# A nanobody interface with a MerR-family regulator

## The starting design

The starting design was a nanobody (VHH) whose CDR2 and CDR3 loops lay against a largely helical surface of a DNA-binding MerR transcriptional regulator from Comamonadaceae. All structures and binding outcomes here came from computation, and none from experiment. Residues are numbered sequentially along each chain, without an antibody numbering scheme.

Target sequence: MRIGELARRTGTTPKALRLYEARGLLGTVARAGSYRQYGEQDVVQVQLIRQAQALGFRLSQLDGLNALHTPAGWTHIATLVATRRAAVARELERLQALAHELATLEAQLHTCDSHPLHLPCAA

Starting nanobody: QVQLQESGGGLVQPGGSLRLSCAASGLTRSPGYMGWFRQAPGKEREFVAMILWLFNITDYADSVKGRFTISRDNGKNTVYLQMDSLKPEDTAVYYCAASRYWNPLFRGLGAYDSWGQGTQVTVSS

Co-folded model of the target and the binder:
Amino acid sequence: MRIGELARRTGTTPKALRLYEARGLLGTVARAGSYRQYGEQDVVQVQLIRQAQALGFRLSQLDGLNALHTPAGWTHIATLVATRRAAVARELERLQALAHELATLEAQLHTCDSHPLHLPCAA
Amino acid sequence: QVQLQESGGGLVQPGGSLRLSCAASGLTRSPGYMGWFRQAPGKEREFVAMILWLFNITDYADSVKGRFTISRDNGKNTVYLQMDSLKPEDTAVYYCAASRYWNPLFRGLGAYDSWGQGTQVTVSS
Repeated sequence: MRIGELARRTGTTPKALRLYEARGLLGTVARAGSYRQYGEQDVVQVQLIRQAQALGFRLSQLDGLNALHTPAGWTHIATLVATRRAAVARELERLQALAHELATLEAQLHTCDSHPLHLPCAA
Repeated sequence: QVQLQESGGGLVQPGGSLRLSCAASGLTRSPGYMGWFRQAPGKEREFVAMILWLFNITDYADSVKGRFTISRDNGKNTVYLQMDSLKPEDTAVYYCAASRYWNPLFRGLGAYDSWGQGTQVTVSS
């Protein structure tokens, strides 16, 4: 299949696919004469790249995808996933603390007797 | 040491359904991907479907696309093949296969480290 068909089937763009190729994430792309030829296995590879990006990995972090056929490549991806999960956990804690601070401030801006929104009173 | 055990094969009428299961044992961790192949009498073993454990990405042979669905159980290292709208040409021995690591040439037989014994599926008119 050509790049336009690959882009359509994977929900990407030819520009994104050329970027993936330039970064070595698609492996060696076969050619028939002057035309790039993509197979069904390239659809799976592009889907893998897209799923990783949806989880917040930057494209520069995905060099290990080419090495997933090795134990070292799996270890690298496992480390990236663990690092990302820890970062998300820290952001969750930060957002929870912020929500608490906002609830406290909201309560401080009201008195028990006068606010029409039924917000908690400041203690 | 990975052992794969297929089940769920049998005799079915055209248009019927079967669900194959493949349980993997002897794994120290989840497989990289698992797939199904089939071999009809007098023919070579051919790719049917694959599921990649990472993100549950799937692929299907054109001959089964839209009729067969591969899925897996996160807790059991088990893969399933739901086969709907079965045709006489689907008659074959179905083999489960697994690989520890991703291989982008996953439609080829050489991309798999372990094979099951096979289960017979017969679709008779």

In CDR2, binder L52, L54, F55 and I57 gathered around target L48. F55 also reached target Q51, A52 and L55, and I57 touched target V44 and Q47. Binder M50 and D59 rested on V44 too.

In CDR3, binder Y101 lay against target H69, T70, P71 and W74. Binder W102 contacted target V44 and L68, hydrogen-bonded to Q45 and paired its backbone with that of L68. Binder P104 made a backbone hydrogen bond with target Q41, F106 covered Q41 and V44, and R107 leaned on E40. Like charges sat close together where binder D59 and D62 approached target E40, and binder K65 approached target R9.

Each variant was built on, and compared with, the best design so far, called the reference. All substitutions were in the binder.

## Aromatic side chains of CDR2 and CDR3

Y101F+F106R was predicted to diminish binding greatly. The variant could not be placed reliably, so its contacts were unknown. Position 101 lost only a hydroxyl, whereas position 106 exchanged a ring lying on target Q41 and V44 for a flexible, charged chain. The latter was the larger chemical change, but the two were not separated.

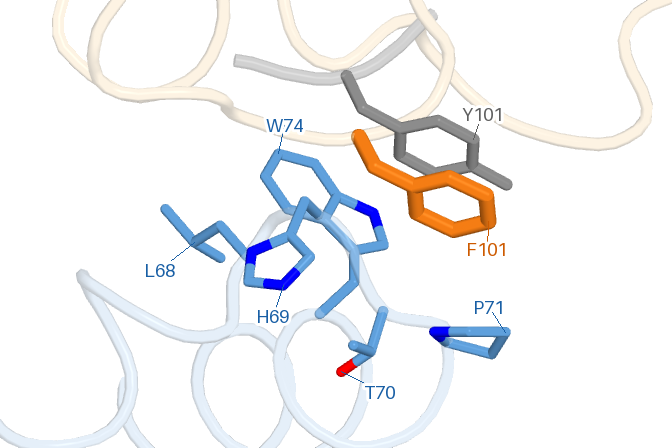
Y101F beside target H69, T70, P71 and W74, with the old side chain gray, the new one orange and target residues blue. Only one of the repeated predictions is pictured each time, with dashes for its possible hydrogen bonds; the text follows the consensus of the predictions, so the two can differ.

The calculation also disfavored L52F+F55W, which yielded no dependable pose. Both original side chains had touched target L48, and both replacements were bulkier. Crowding around that leucine was a plausible cause.

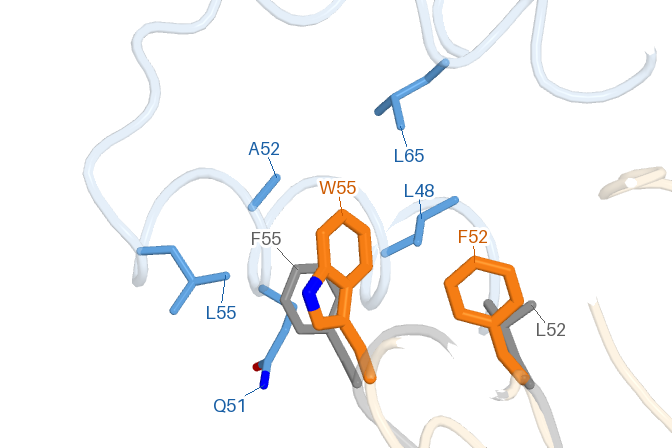
F55W and L52F with target L48, Q51, A52 and L55.

W102Y+F106Y was predicted to boost binding and became the reference. Binder Y102 stayed against target V44 and L68 and gave up the hydrogen bond to Q45, while its backbone now bonded to H69 as well as L68. Binder Y106 covered target Q41 and V44 as phenylalanine had, although binder M50 and D59 lost touch with V44. The smaller ring at 102 may have let the two backbones pair more closely, but neither substitution was tested alone.

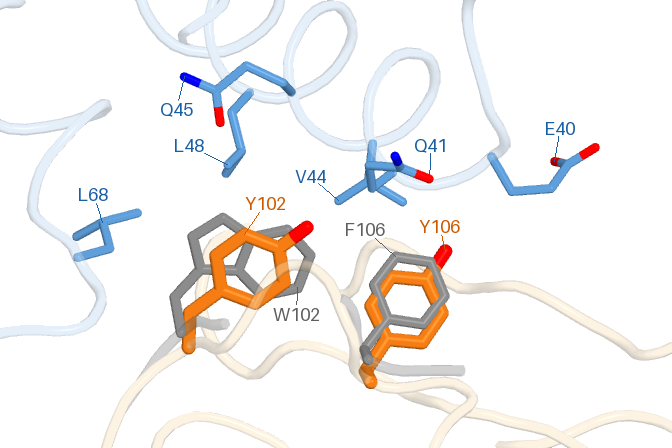
W102Y and F106Y with target Q41, V44, Q45, L48 and L68.

## CDR3 and neighboring loop positions

P104N+L105N left predicted binding essentially unchanged and was not carried forward. In the reference, binder P104 only grazed target Q41, and L105 had no consistent partner. N104 made a backbone hydrogen bond with Q41, N105 brushed the same residue, and binder D59 returned to target V44. This edge of the interface apparently accepted polar side chains without gaining from this pair.

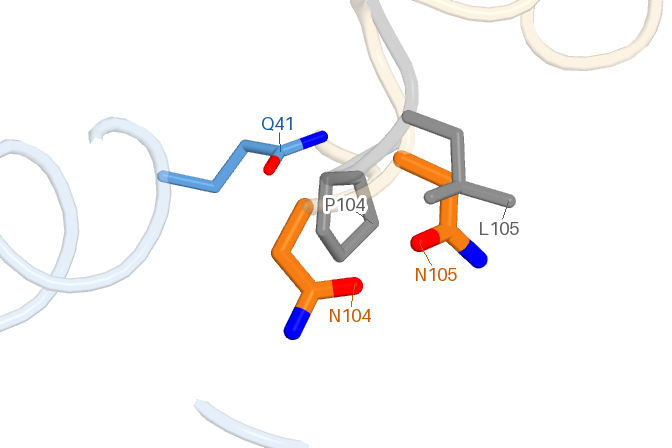
P104N and L105N near target Q41.

R29V+F55M+Y101A was strongly disfavored by the calculation, and no credible complex emerged. Binder R29, in CDR1, had made only a glancing contact with target W74. The other substitutions removed two rings, one from target L48, Q51 and L55 and the other from the H69–W74 stretch. Alanine could cover little of that surface, so lost packing was a reasonable explanation.

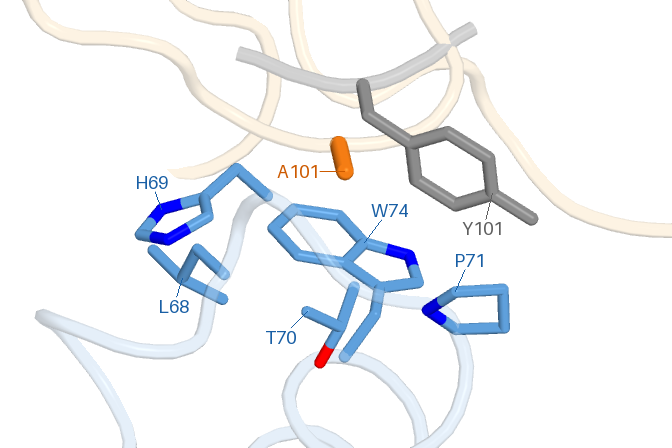
Y101A with target H69, T70, P71 and W74.

For G32N+Y102M, the calculation pointed to much weaker binding and left the pose unresolved. Binder G32 had been just within reach of target W74, and asparagine there may have crowded the site or constrained the loop. Methionine at 102 could still offer backbone hydrogen bonds to target L68 and H69, but perhaps lacked the rigid shape that held the segment in place.

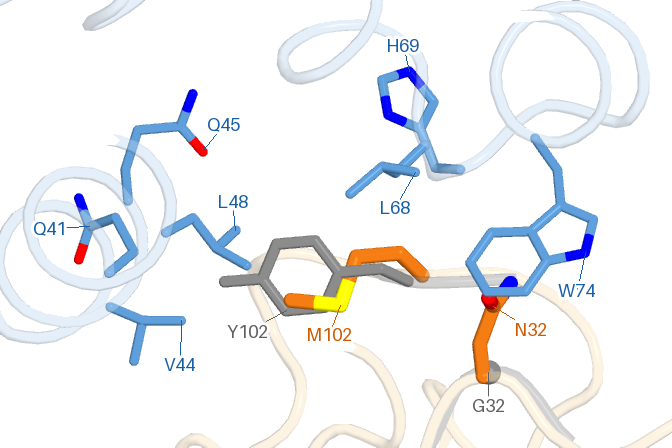
Y102M and G32N with target V44, L48, L68, H69 and W74.

F55I+Y106S was predicted to diminish binding sharply. With no trustworthy pose, only the former contacts offered clues. Isoleucine kept position 55 hydrophobic but offered a shorter, branched surface to target L48, Q51 and L55. Serine at 106 was probably too small to cover target Q41 and V44.

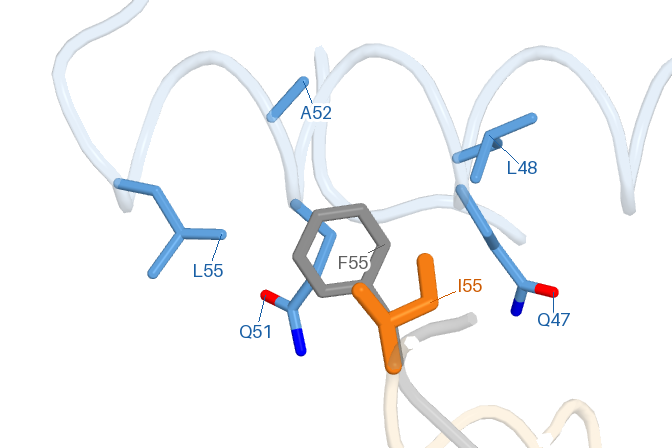
F55I with target Q47, L48, Q51, A52 and L55.

The calculation disfavored I57Q+Y101W+Y106H, although this variant retained a defined pose. Binder W101 kept the partners of the tyrosine. Binder Q57 still touched target Q47 and L48 but left V44, as did binder Y102, and H106 held V44 but lost Q41. New contacts from binder L54 to target L68 and I77, and a salt bridge from binder R107 to target E40, did not compensate. Glutamine may have suited the hydrophobic patch poorly, and histidine may have covered too little.

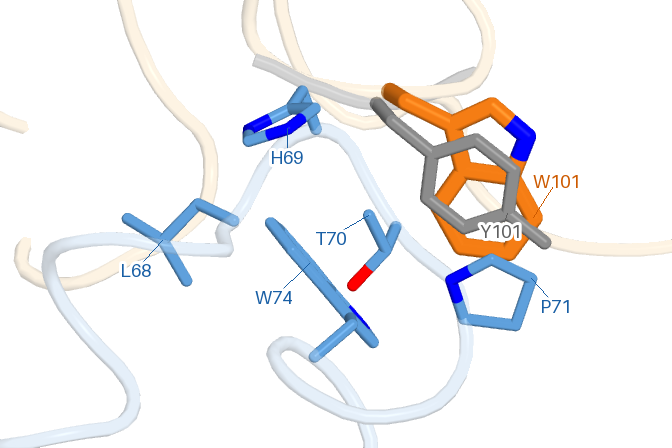
Y101W with target H69, T70, P71 and W74.

A large loss of binding was predicted for F55Y+Y102P, whose placement remained uncertain. Proline lacks a backbone NH and restricts the chain, so it could have disrupted the pairing of binder position 102 with target L68 and H69. The added hydroxyl at 55 might also have been awkward near target L48 and L55.

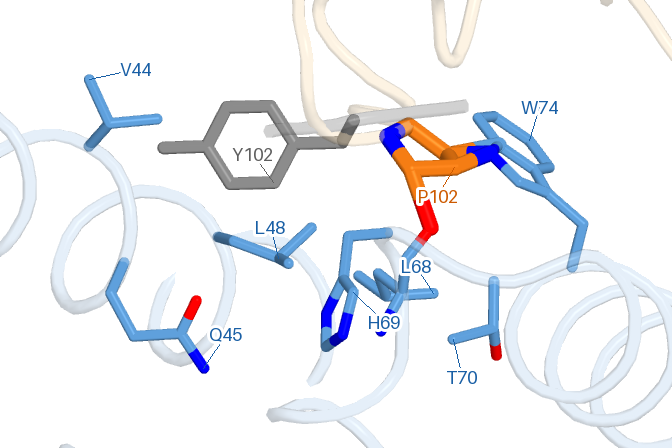
Y102P with target V44, L48, L68 and H69.

## CDR2 and CDR1 around target L48 and W74

L52A+L54V was heavily disfavored and gave no reliable model of the complex. Both binder leucines had rested on target L48, and both were shortened. Valine also branches closer to the backbone, which may have altered the loop. The pair could not show whether both leucines were needed.

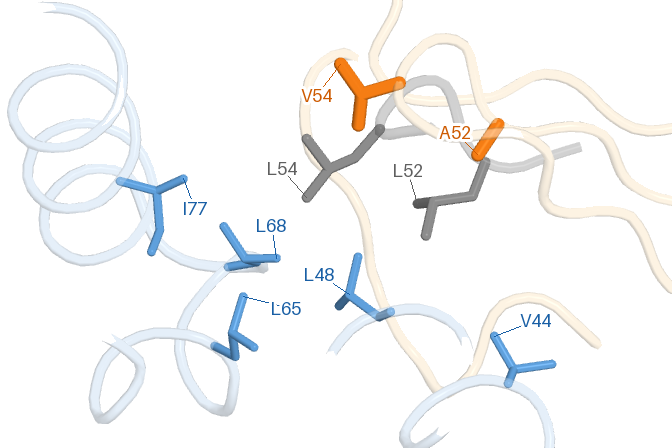
L54V and L52A with target V44, L48, L65, L68 and I77.

R29F+L54V+Y106R was likewise predicted to diminish binding substantially, with no settled pose. It put a ring near target W74, shortened a contact with target L48 and placed a charge by target Q41 and V44. L54V and arginine at 106 had each appeared in an earlier disfavored variant, which cast suspicion on both without isolating either.

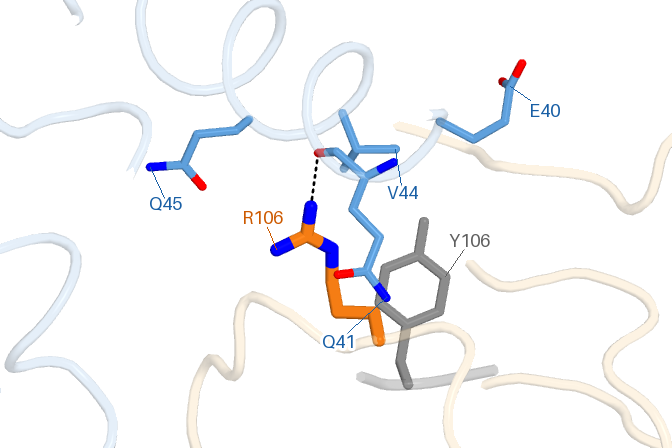
Y106R with target E40, Q41, V44 and Q45.

The calculation weighed strongly against R29E+F55H and could not position it with confidence. The charge of binder residue 29 was reversed at the margin near target W74. Histidine kept a ring at 55, but a smaller, more polar one, which presumably matched target L48 and L55 less well.

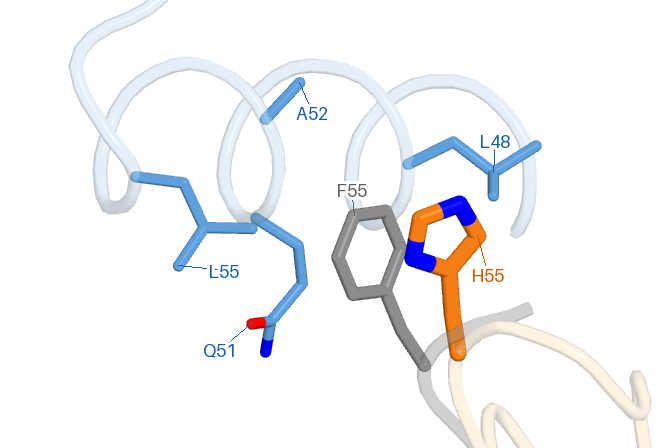
F55H, with the variant laid onto the earlier design's pose, beside target L48, Q51, A52 and L55.

R29G+L54Y was predicted to diminish binding. Binder G29 had no lasting contact, and Y54 lay against target W74 instead of L48. Binder F55 gained a backbone hydrogen bond with target Q51 but no longer packed against Q51 or L55, and binder Y102 lost its backbone bond to target L68. The larger residue at 54 may have displaced its neighbors.

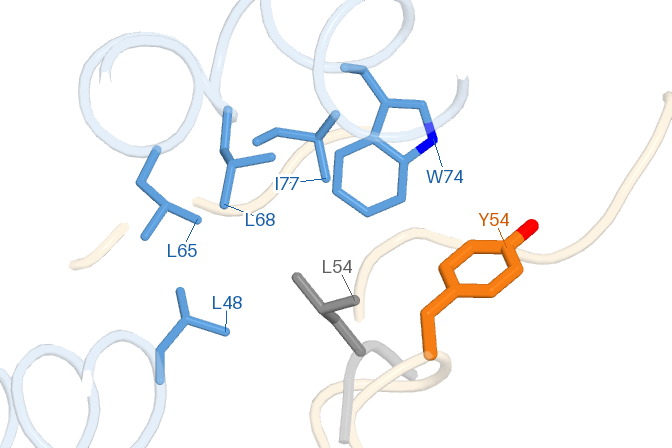
L54Y with target L48, L68, W74 and I77.

## CDR2 along target V44 and Q47

L52S+I57L+P104N was strongly favored by the calculation and became the reference. Binder S52 made no regular contact, so a leucine against target L48 was dispensable there in this combination. Binder L57 kept target V44, Q47 and L48, while N104 lightly touched target L26, Q41 and Q45.

Elsewhere, binder L54 gained target W74, N103 gained target H69 and D59 regained target V44, which binder Y102 left. A smaller residue at 52 and a differently branched one at 57 may have let the loops settle better. The contacts did not fully explain so large a gain, and no single substitution could be credited.

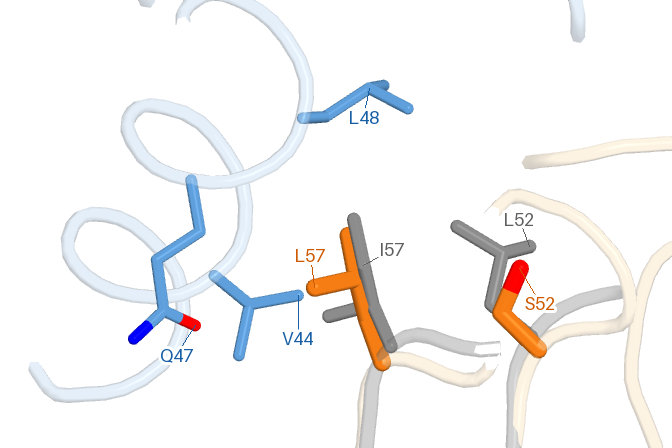
I57L and L52S with target V44, Q47 and L48.

L57N+D59G was predicted to diminish binding severely, and no convincing pose was found. Glycine removed the like-charge approach to target E40, but also the side chain that binder D59 had laid on target V44. Asparagine made position 57 polar beside target V44 and L48. Any electrostatic relief was probably outweighed by lost packing.

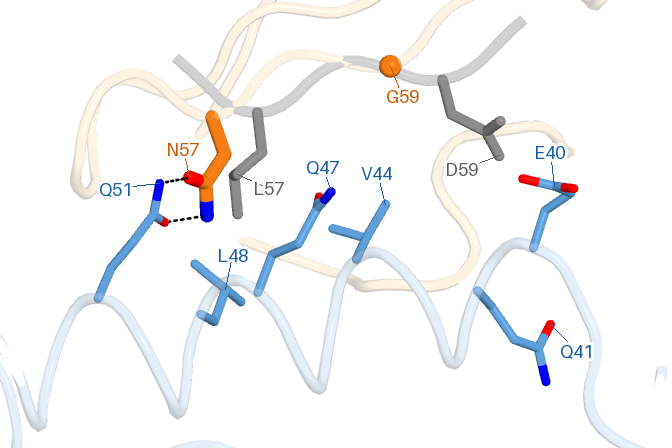
L57N and D59G with target E40, V44, Q47 and L48.

## What the target wants from a binder

The best design carried L52S+I57L+W102Y+P104N+F106Y. It was predicted to bind far better than the start, with moderate confidence in the modelled interface.

Final nanobody: QVQLQESGGGLVQPGGSLRLSCAASGLTRSPGYMGWFRQAPGKEREFVAMISWLFNLTDYADSVKGRFTISRDNGKNTVYLQMDSLKPEDTAVYYCAASRYYNNLYRGLGAYDSWGQGTQVTVSS

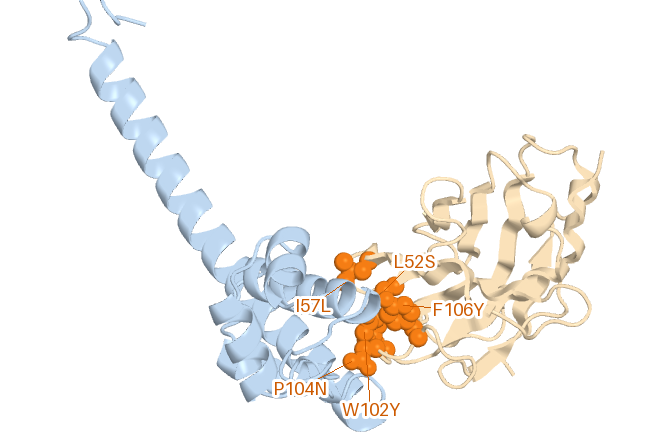
The whole final complex, with the target pale blue, the binder pale orange and side chains that differ from the start as orange spheres.

The predictions favored hydrophobic cover over target V44 and L48, supplied in CDR2 by binder L54, F55 and L57, with room for a small serine at 52. Phenylalanine at 55 also reached target Q51, A52 and L55, and every variant that replaced it was disfavored.

In CDR3, they favored tyrosines at binder positions 101, 102 and 106. The first lay along target H69, T70, P71 and W74. The second packed against target L48 and L68 and paired its backbone with L68 and H69, and the third covered target Q41 and V44. Polar residues suited the rim, where binder N104 was accepted, R107 met target E40 and Q41, and K65 formed a salt bridge with E40.

The predictions argued against polar residues at binder position 57, valine or tyrosine at 54, loss of the ring at 101 or 102, and small or charged side chains at 106. Because every variant combined substitutions, these preferences remained inferences about the individual positions.